# Designing a nanobody against a clostridial GntR protein

A surface that mixes oily side chains, exposed backbone and charges poses a problem: a binder must cover the nonpolar parts without stranding polar groups away from water. Our example is a site on GntR, a helix-turn-helix regulatory protein from Clostridia. Every structure and binding effect described here is computed, not measured.

Target sequence: MLKFDPNIPVYLQIMEFLKKRIASGNLQPGEKLSSVREMAQMFGVNPNTIQRVLQELERENLIFTERGIGNFVTKDERVIAKMREEMAAKMIEDFIKSMNDIGFSDKEIIQLLEKKIKKEG

Starting nanobody: QVQLQESGGGLVQAGGSLRLSCAASGTILSLNRNGWYRQAPGKEREFVATIGIFSSTKYADSVKGRFTISRDNAKNTVYLQMNSLKPEDTAVYYCAVFENPYRPSGYWGQGTQVTVSS

Computed backbone of the complex, before any changes:
């Protein structure tokens, strides 16, 4: 069962979990999602939480609903690629800010990243 | 550290059945895509079956209707039920877990031999 951080709304954490799996290809374009009831059981949450998650993902065009059948990951790989790029941009932005906050210049950050990536190969 | 341990292989007559198991540690199978692959002598490793985090399944055309992939989340184990086995199913069968498909390696078991005699 997925463990939730009590300081963050549960529906946002489930959204992040699903978005990461869509971005990584663990949930494939066009893949069918479980029902609201089944997902609520899987995540240990109220079905209303899952309904909110699905509504938000559909608003972002990451899933679509086929009436009477269920919810599916978008087949539009461009939408998925854009989301992955946006997630990466946010992570980079937050990382740079955090490093600046503890006294690293942008130049030093680049040097550390190059060294770290090169060492890991 | 991720470890996958396959079991259940062996020698069986054509038309028979085997059930392969893959017990995982160091990863949670229900949070990742799992799969079975096989490699016959002199051939490239080929896809057999996959199960996603929402239990959606896909099968290679050559095994549809005869093989069934399933997962027991409590035991952290994925299974391949193989029915109506044919000599051409003879291969080493590998279990795989894909935590990050953009890192291409995945985690793989050591494989289990399945031999189907005519």
């Amino acid at each position: 069962m997925l463990k939730f951080d009590p300081n963050i709304p549960v529906y946002l954490q489930i959204m992040e979990f699903l978005k990461k799996r869509i971005a990584s290809g663990n949930l494939q374009p066009g893949e069918k999602l479980s029902s609201v009831r089944e997902m609520a059981q899987m995540f240990g949450v109220n079905p209303n939480t899952i309904q909110r998650v699905l509504q938000e993902l559909e608003r972002e065009n990451l899933i679509f609903t086929e009436r009477g059948i269920g919810n599916f990951v978008t087949k539009d790989e461009r939408v998925i690629a854009k989301m992955r790029e946006e997630m990466a941009a946010k992570m980079i932005e937050d990382f740079i800010k955090s490093m600046n906050d503890i006294g690293f210049s942008d130049k030093e950050i680049i040097q550390l990243l190059e060294k770290k990536i090169k060492k890991e190969g | 550290q991720v470890q996958l341990q396959e079991s259940g292989g062996g020698l069986v007559q054509a038309g028979g059945s085997l059930r392969l198991s893959c017990a995982a540690s160091g990863t949670i199978l229900s949070l990742n895509r799992n799969g079975w692959y096989r490699q016959a002598p002199g051939k490239e490793r080929e896809f057999v079956a996959t199960i996603g985090i929402f239990s959606s399944t896909k099968y290679a055309d050559s095994v549809k209707g005869r093989f069934t992939i399933s997962r027991d989340n409590a035991k952290n184990t994925v299974y391949l039920q193989m029915n109506s086995l044919k000599p051409e199913d003879t291969a080493v069968y590998y279990c795989a877990v894909f935590e990050n498909p953009y890192r291409p390696s995945g985690y793989w078991g050591q494989g289990t031999q399945v031999t189907v005699s005519s």

Numbering is sequential along each chain, rather than by an antibody scheme. Each step changes the nanobody and is compared with the best design so far, the incumbent.

## Step 1: F54→L

F54→L, in CDR2, probably impairs binding severely. The phenylalanine lies against target L18, L27, L33, S34, M39 and M42, a largely nonpolar patch. With leucine, no reliable complex emerges, suggesting that a smaller oily group cannot replace the broad ring.

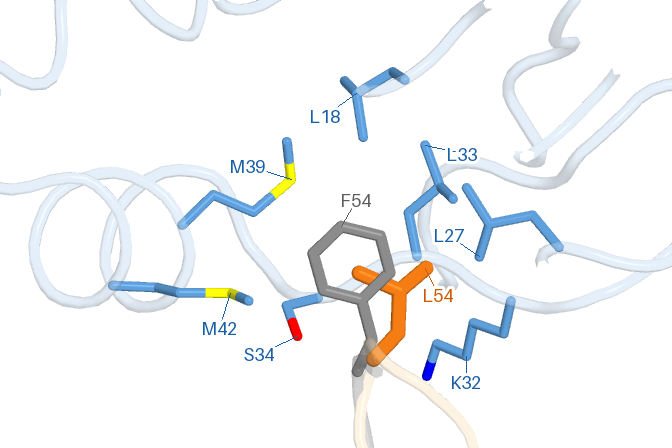
F54→L overlaid on the earlier pose near target L18, L27, L33 and M42, with the old side chain gray, the new orange and the target blue. These views use one predicted model apiece and draw its polar contacts as dashes; some don't hold up in repeat predictions, and the text doesn't count them.

## Step 2: Y102→R

Y102→R, in CDR3, is a probable wash. Tyrosine rests against target S24, whereas arginine finds no lasting partner, so that contact seems to contribute little here.

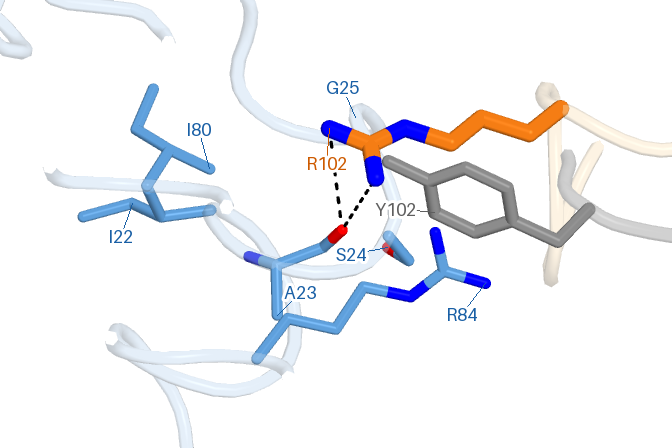
Y102→R near target S24 and R84.

## Step 3: F54→I

With F54→I, predicted binding comes out far weaker than for the incumbent. The ring's contacts give way to an uncertain placement of the nanobody. Like leucine, branched isoleucine may cover too little of the patch.

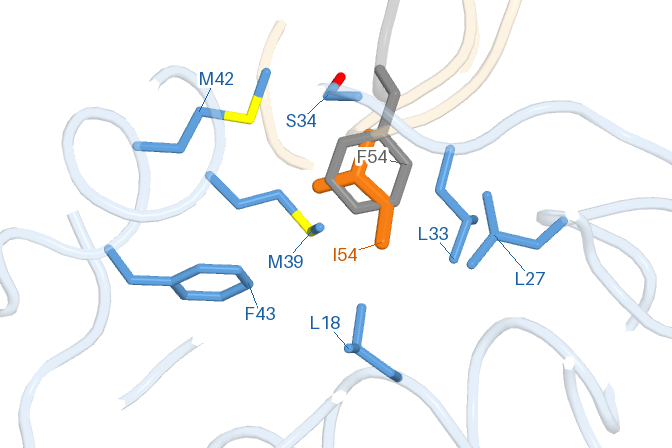
F54→I near target L18, L27, L33 and M39.

## Step 4: R33→T and F54→I

For R33→T with F54→I, the predicted result is a large loss. R33, in CDR1, forms a salt bridge with target E31, lies against target Q28 and hydrogen-bonds with target N26. Threonine lacks its charge and reach, but F54→I alone already prevents a dependable complex, so threonine's effect is hidden.

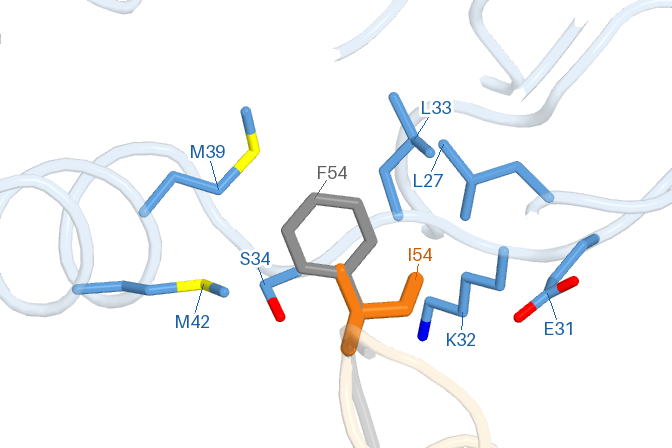
F54→I overlaid on the earlier pose near target L27, L33 and M39.

## Step 5: S30→A

S30→A, in CDR1, is expected to leave binding about as it is. Serine only grazes target M42 and alanine makes no persistent contact, so the hydroxyl appears dispensable.

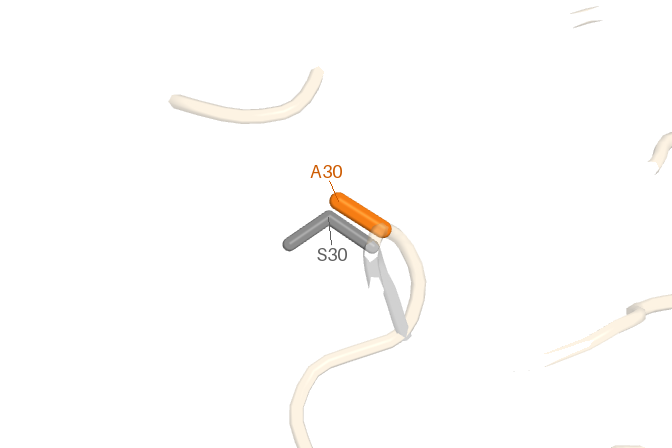
S30→A, with no target residue near enough to draw.

## Step 6: R33→K and F54→Q

Together, R33→K and F54→Q probably impair binding greatly, and the complex becomes uncertain. Lysine keeps the charge that faces target E31 but offers fewer hydrogen-bond donors, while glutamine brings a polar amide to the oily patch. Either could be responsible.

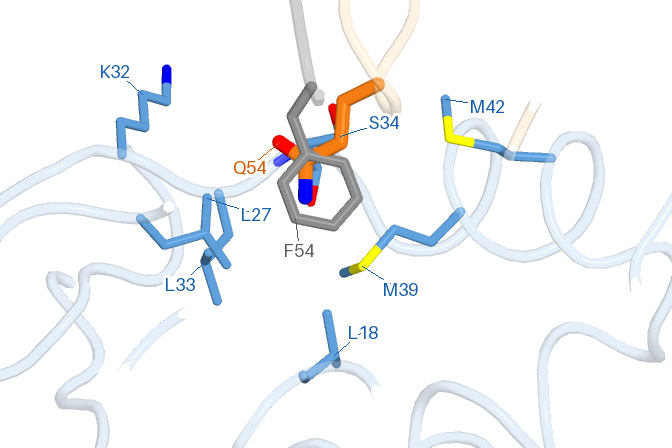
F54→Q near target L18, L27, L33 and M42.

## Step 7: P101→L

P101→L, in CDR3, is a probable improvement and gives a new incumbent. Proline contacts target S24 and G25, and leucine only S24, so contacts do not explain the gain. Removing proline frees the backbone and restores an amide hydrogen, which may help the loop settle.

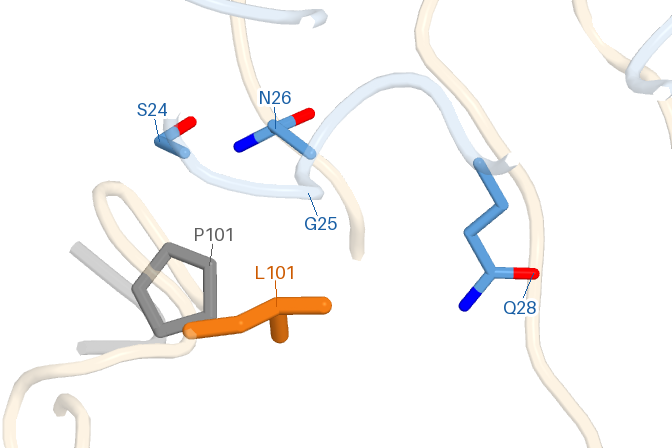
P101→L near target S24, G25 and N26.

## Step 8: F98→L and E99→I

With F98→L and E99→I in CDR3, predicted binding comes out stronger, and both are kept. Position 98 retains its backbone hydrogen bond to target N26, and position 99 still only brushes target S24 and N26. Further along, nanobody Y102 gains a hydrogen bond to target R84. The loop may have shifted, though neither change can be credited separately.

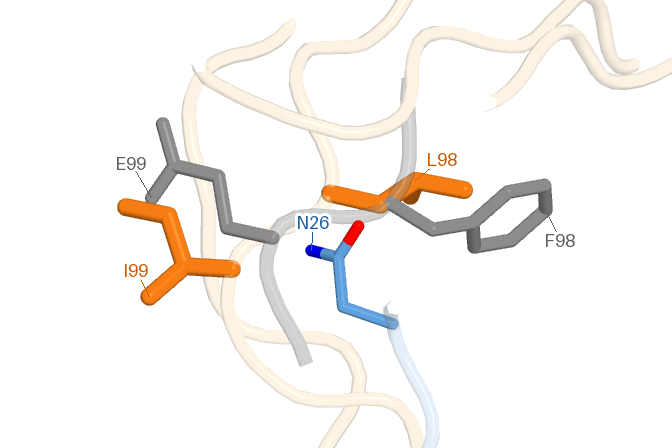
F98→L and E99→I near target N26.

## Step 9: L31→G and R33→E

For L31→G with R33→E, both in CDR1, the computed result is a large loss, with no trustworthy complex. L31 covers target F17 and hydrogen-bonds through its backbone to target R21. Glycine removes that cover, while glutamate replaces the salt bridge to target E31 with a likely repulsion. Both could hurt.

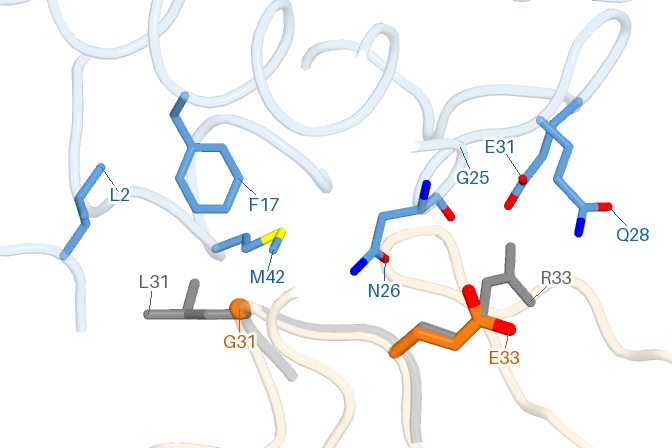
L31→G and R33→E overlaid on the earlier pose near target F17, N26 and E31.

## Step 10: L29→I and Y102→R

L29→I and Y102→R together are predicted to strengthen binding, and both enter the incumbent. Position 29, in CDR1, has no stable target contact before or after. Tyrosine 102 contacts target S24 and R84. Arginine keeps both neighbours, loses the hydrogen bond to R84, and adds a salt bridge to target E77 and hydrogen bonds to the backbone of target A23 and S24. These may outweigh the nearby positive charge of R84.

Nanobody I53 also gains contacts with target R21 and M42, and I99 a backbone hydrogen bond to target N26. Since Y102→R was neutral in step 2, it may need the altered CDR3, or L29→I may contribute indirectly.

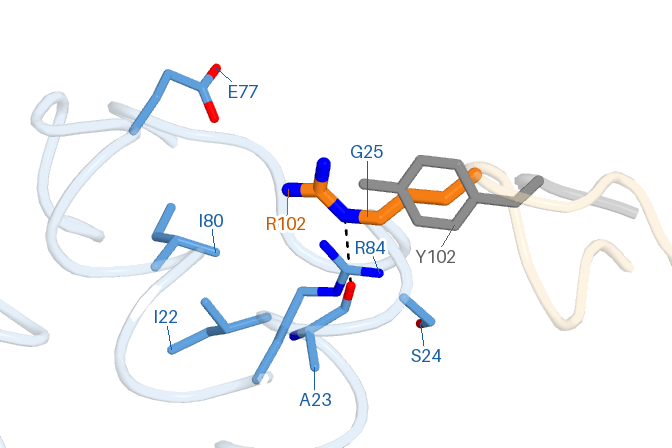
Y102→R near target A23, S24, E77 and R84.

## Step 11: R103→I

R103→I, in CDR3, probably makes no real difference to binding and is not kept. Neither side chain holds onto the target. Nanobody R102 loses its backbone hydrogen bond with target S24, apparently at little cost.

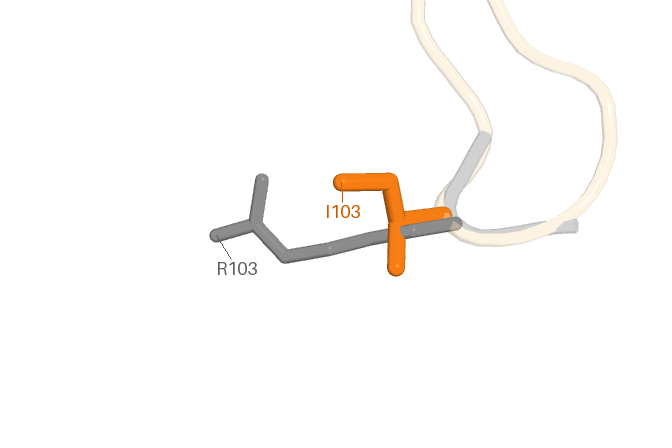
R103→I, with no target residue within drawing range.

## Step 12: L31→Y and R102→Q

L31→Y with R102→Q is a probable major impairment. Tyrosine keeps leucine's contacts and also reaches target M1, L2 and M42, hydrogen-bonding to the backbone of the first two. Neutral glutamine loses all of arginine's contacts, including the salt bridge to target E77. Nanobody I53 and N100 also slip from target M42 and S24, respectively. Losing arginine is a plausible cause, but tyrosine's bulk could contribute: added contacts do not guarantee a gain.

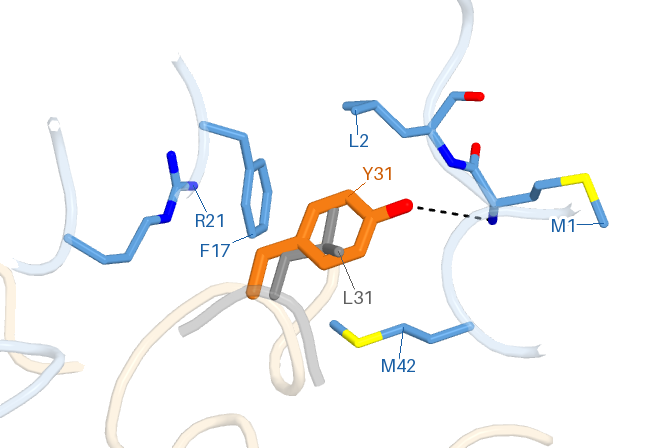
L31→Y near target M1, L2, F17 and M42.

## Step 13: N32→S and G52→R

With N32→S and G52→R, modelled binding comes out far weaker, and the nanobody has no convincing placement. N32, in CDR1, hydrogen-bonds to target N26, which serine may be too short to reach. G52, in CDR2, skims target E31, where arginine offers the opposite charge but may lack room.

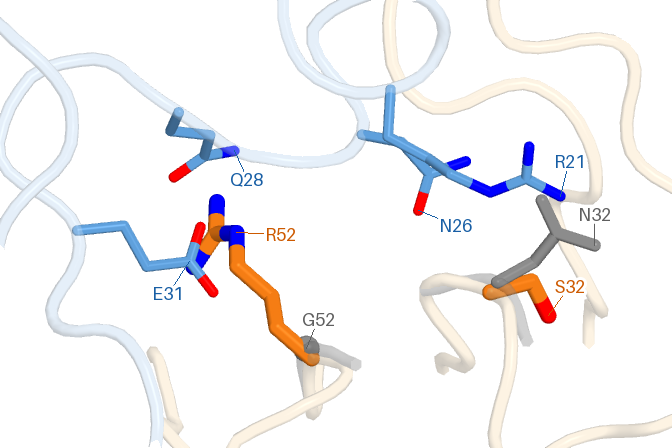
N32→S and G52→R overlaid on the earlier pose near target N26, Q28 and E31.

## Step 14: R33→K and N100→G

For R33→K with N100→G, the predicted result is a large loss. Lysine keeps only its backbone hydrogen bond to target N26, losing the contacts with target Q28 and E31. Glycine, in CDR3, scarcely meets target S24, against which asparagine rested. Nanobody N32, S56 and K58 also lose contacts with target N26, E31 and Q28, respectively. Charge alone may not sustain this network, although glycine's flexibility could share the blame.

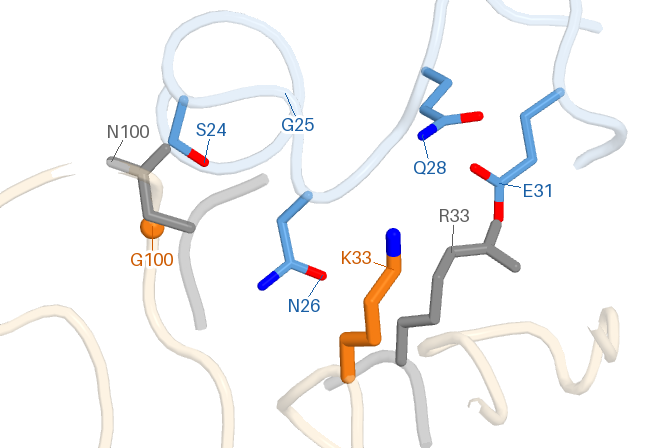
R33→K and N100→G near target S24, N26, Q28 and E31.

## Step 15: L31→I and F54→Y

L31→I with F54→Y is expected to weaken binding sharply, and no credible complex forms. Isoleucine moves the side-chain branch beside target F17, and tyrosine adds a hydroxyl that the oily patch may not accommodate. Even conservative changes can be costly, though these two effects cannot be separated.

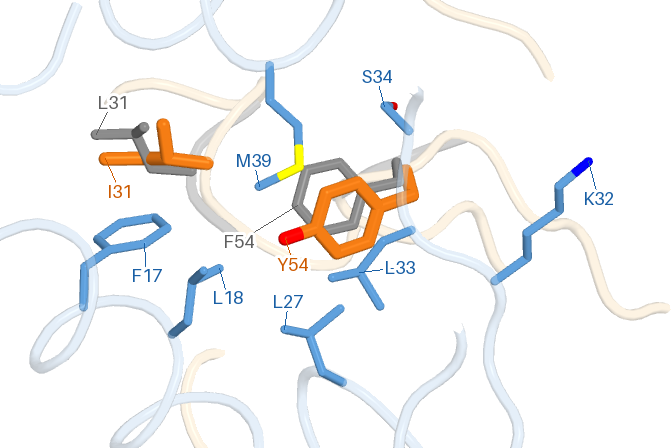
L31→I and F54→Y overlaid on the earlier pose near target F17, L18, L27 and L33.

## Step 16: I53→E and I99→K

I53→E and I99→K together probably impair binding heavily, leaving the complex unresolved. I53, in CDR2, lies against target R21, L27 and M42, and burying glutamate there may cost more than pairing with R21 could repay. I99 bonds to target N26 through its backbone, so any harm from lysine may be indirect.

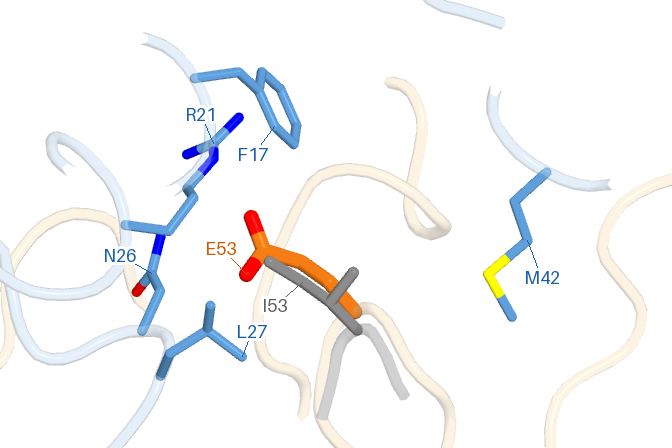
I53→E near target R21, L27 and M42.

## Step 17: R33→H and F54→W

R33→H with F54→W is a probable severe impairment, with no dependable arrangement on the target. Histidine is shorter than arginine and mostly uncharged, a poor partner for target E31. Tryptophan may be too large for the space phenylalanine fills. Neither is tested alone.

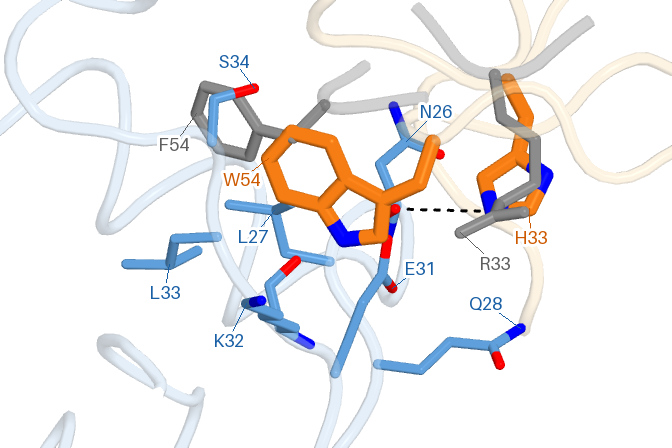
R33→H and F54→W near target L27, Q28, E31 and L33.

## The resulting design

The best design overall is that of step 10, carrying L29→I, F98→L, E99→I, P101→L and Y102→R. It is predicted to bind far better than the starting nanobody, although confidence in its interface is only moderate.

Final nanobody: QVQLQESGGGLVQAGGSLRLSCAASGTIISLNRNGWYRQAPGKEREFVATIGIFSSTKYADSVKGRFTISRDNAKNTVYLQMNSLKPEDTAVYYCAVLINLRRPSGYWGQGTQVTVSS

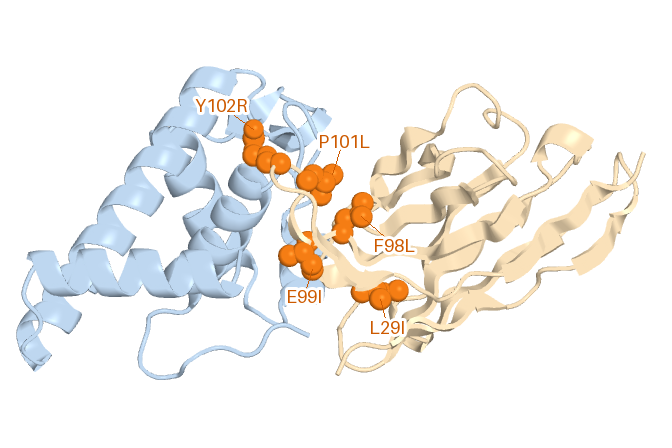
The final complex, with the target pale blue, the nanobody pale orange and side chains that differ from the start as orange spheres.

## What this target asks of a binder

The predictions favor phenylalanine at nanobody position 54, over the patch around target L18, L27, L33, M39 and M42, supported by nonpolar L31 and I53. Beside it, they favor arginine at 33 to pair with target E31, with nanobody N32, S56 and K58 hydrogen-bonding to target N26, E31 and Q28, respectively.

In CDR3, they favor leucine over proline at 101, and L98 with I99, in a loop whose backbone bonds to target S24 and N26. In that setting, arginine at 102 reaches target E77. Nanobody positions 30 and 103 tolerate the changes tried.

They disfavor smaller aliphatic side chains at 54 most clearly. Evidence from paired changes also warns against other replacements at 54 or 33, changes at 31, a shorter side chain at 32, bulk at 52, charge at 53 or 99, glycine at 100 and loss of the arginine at 102.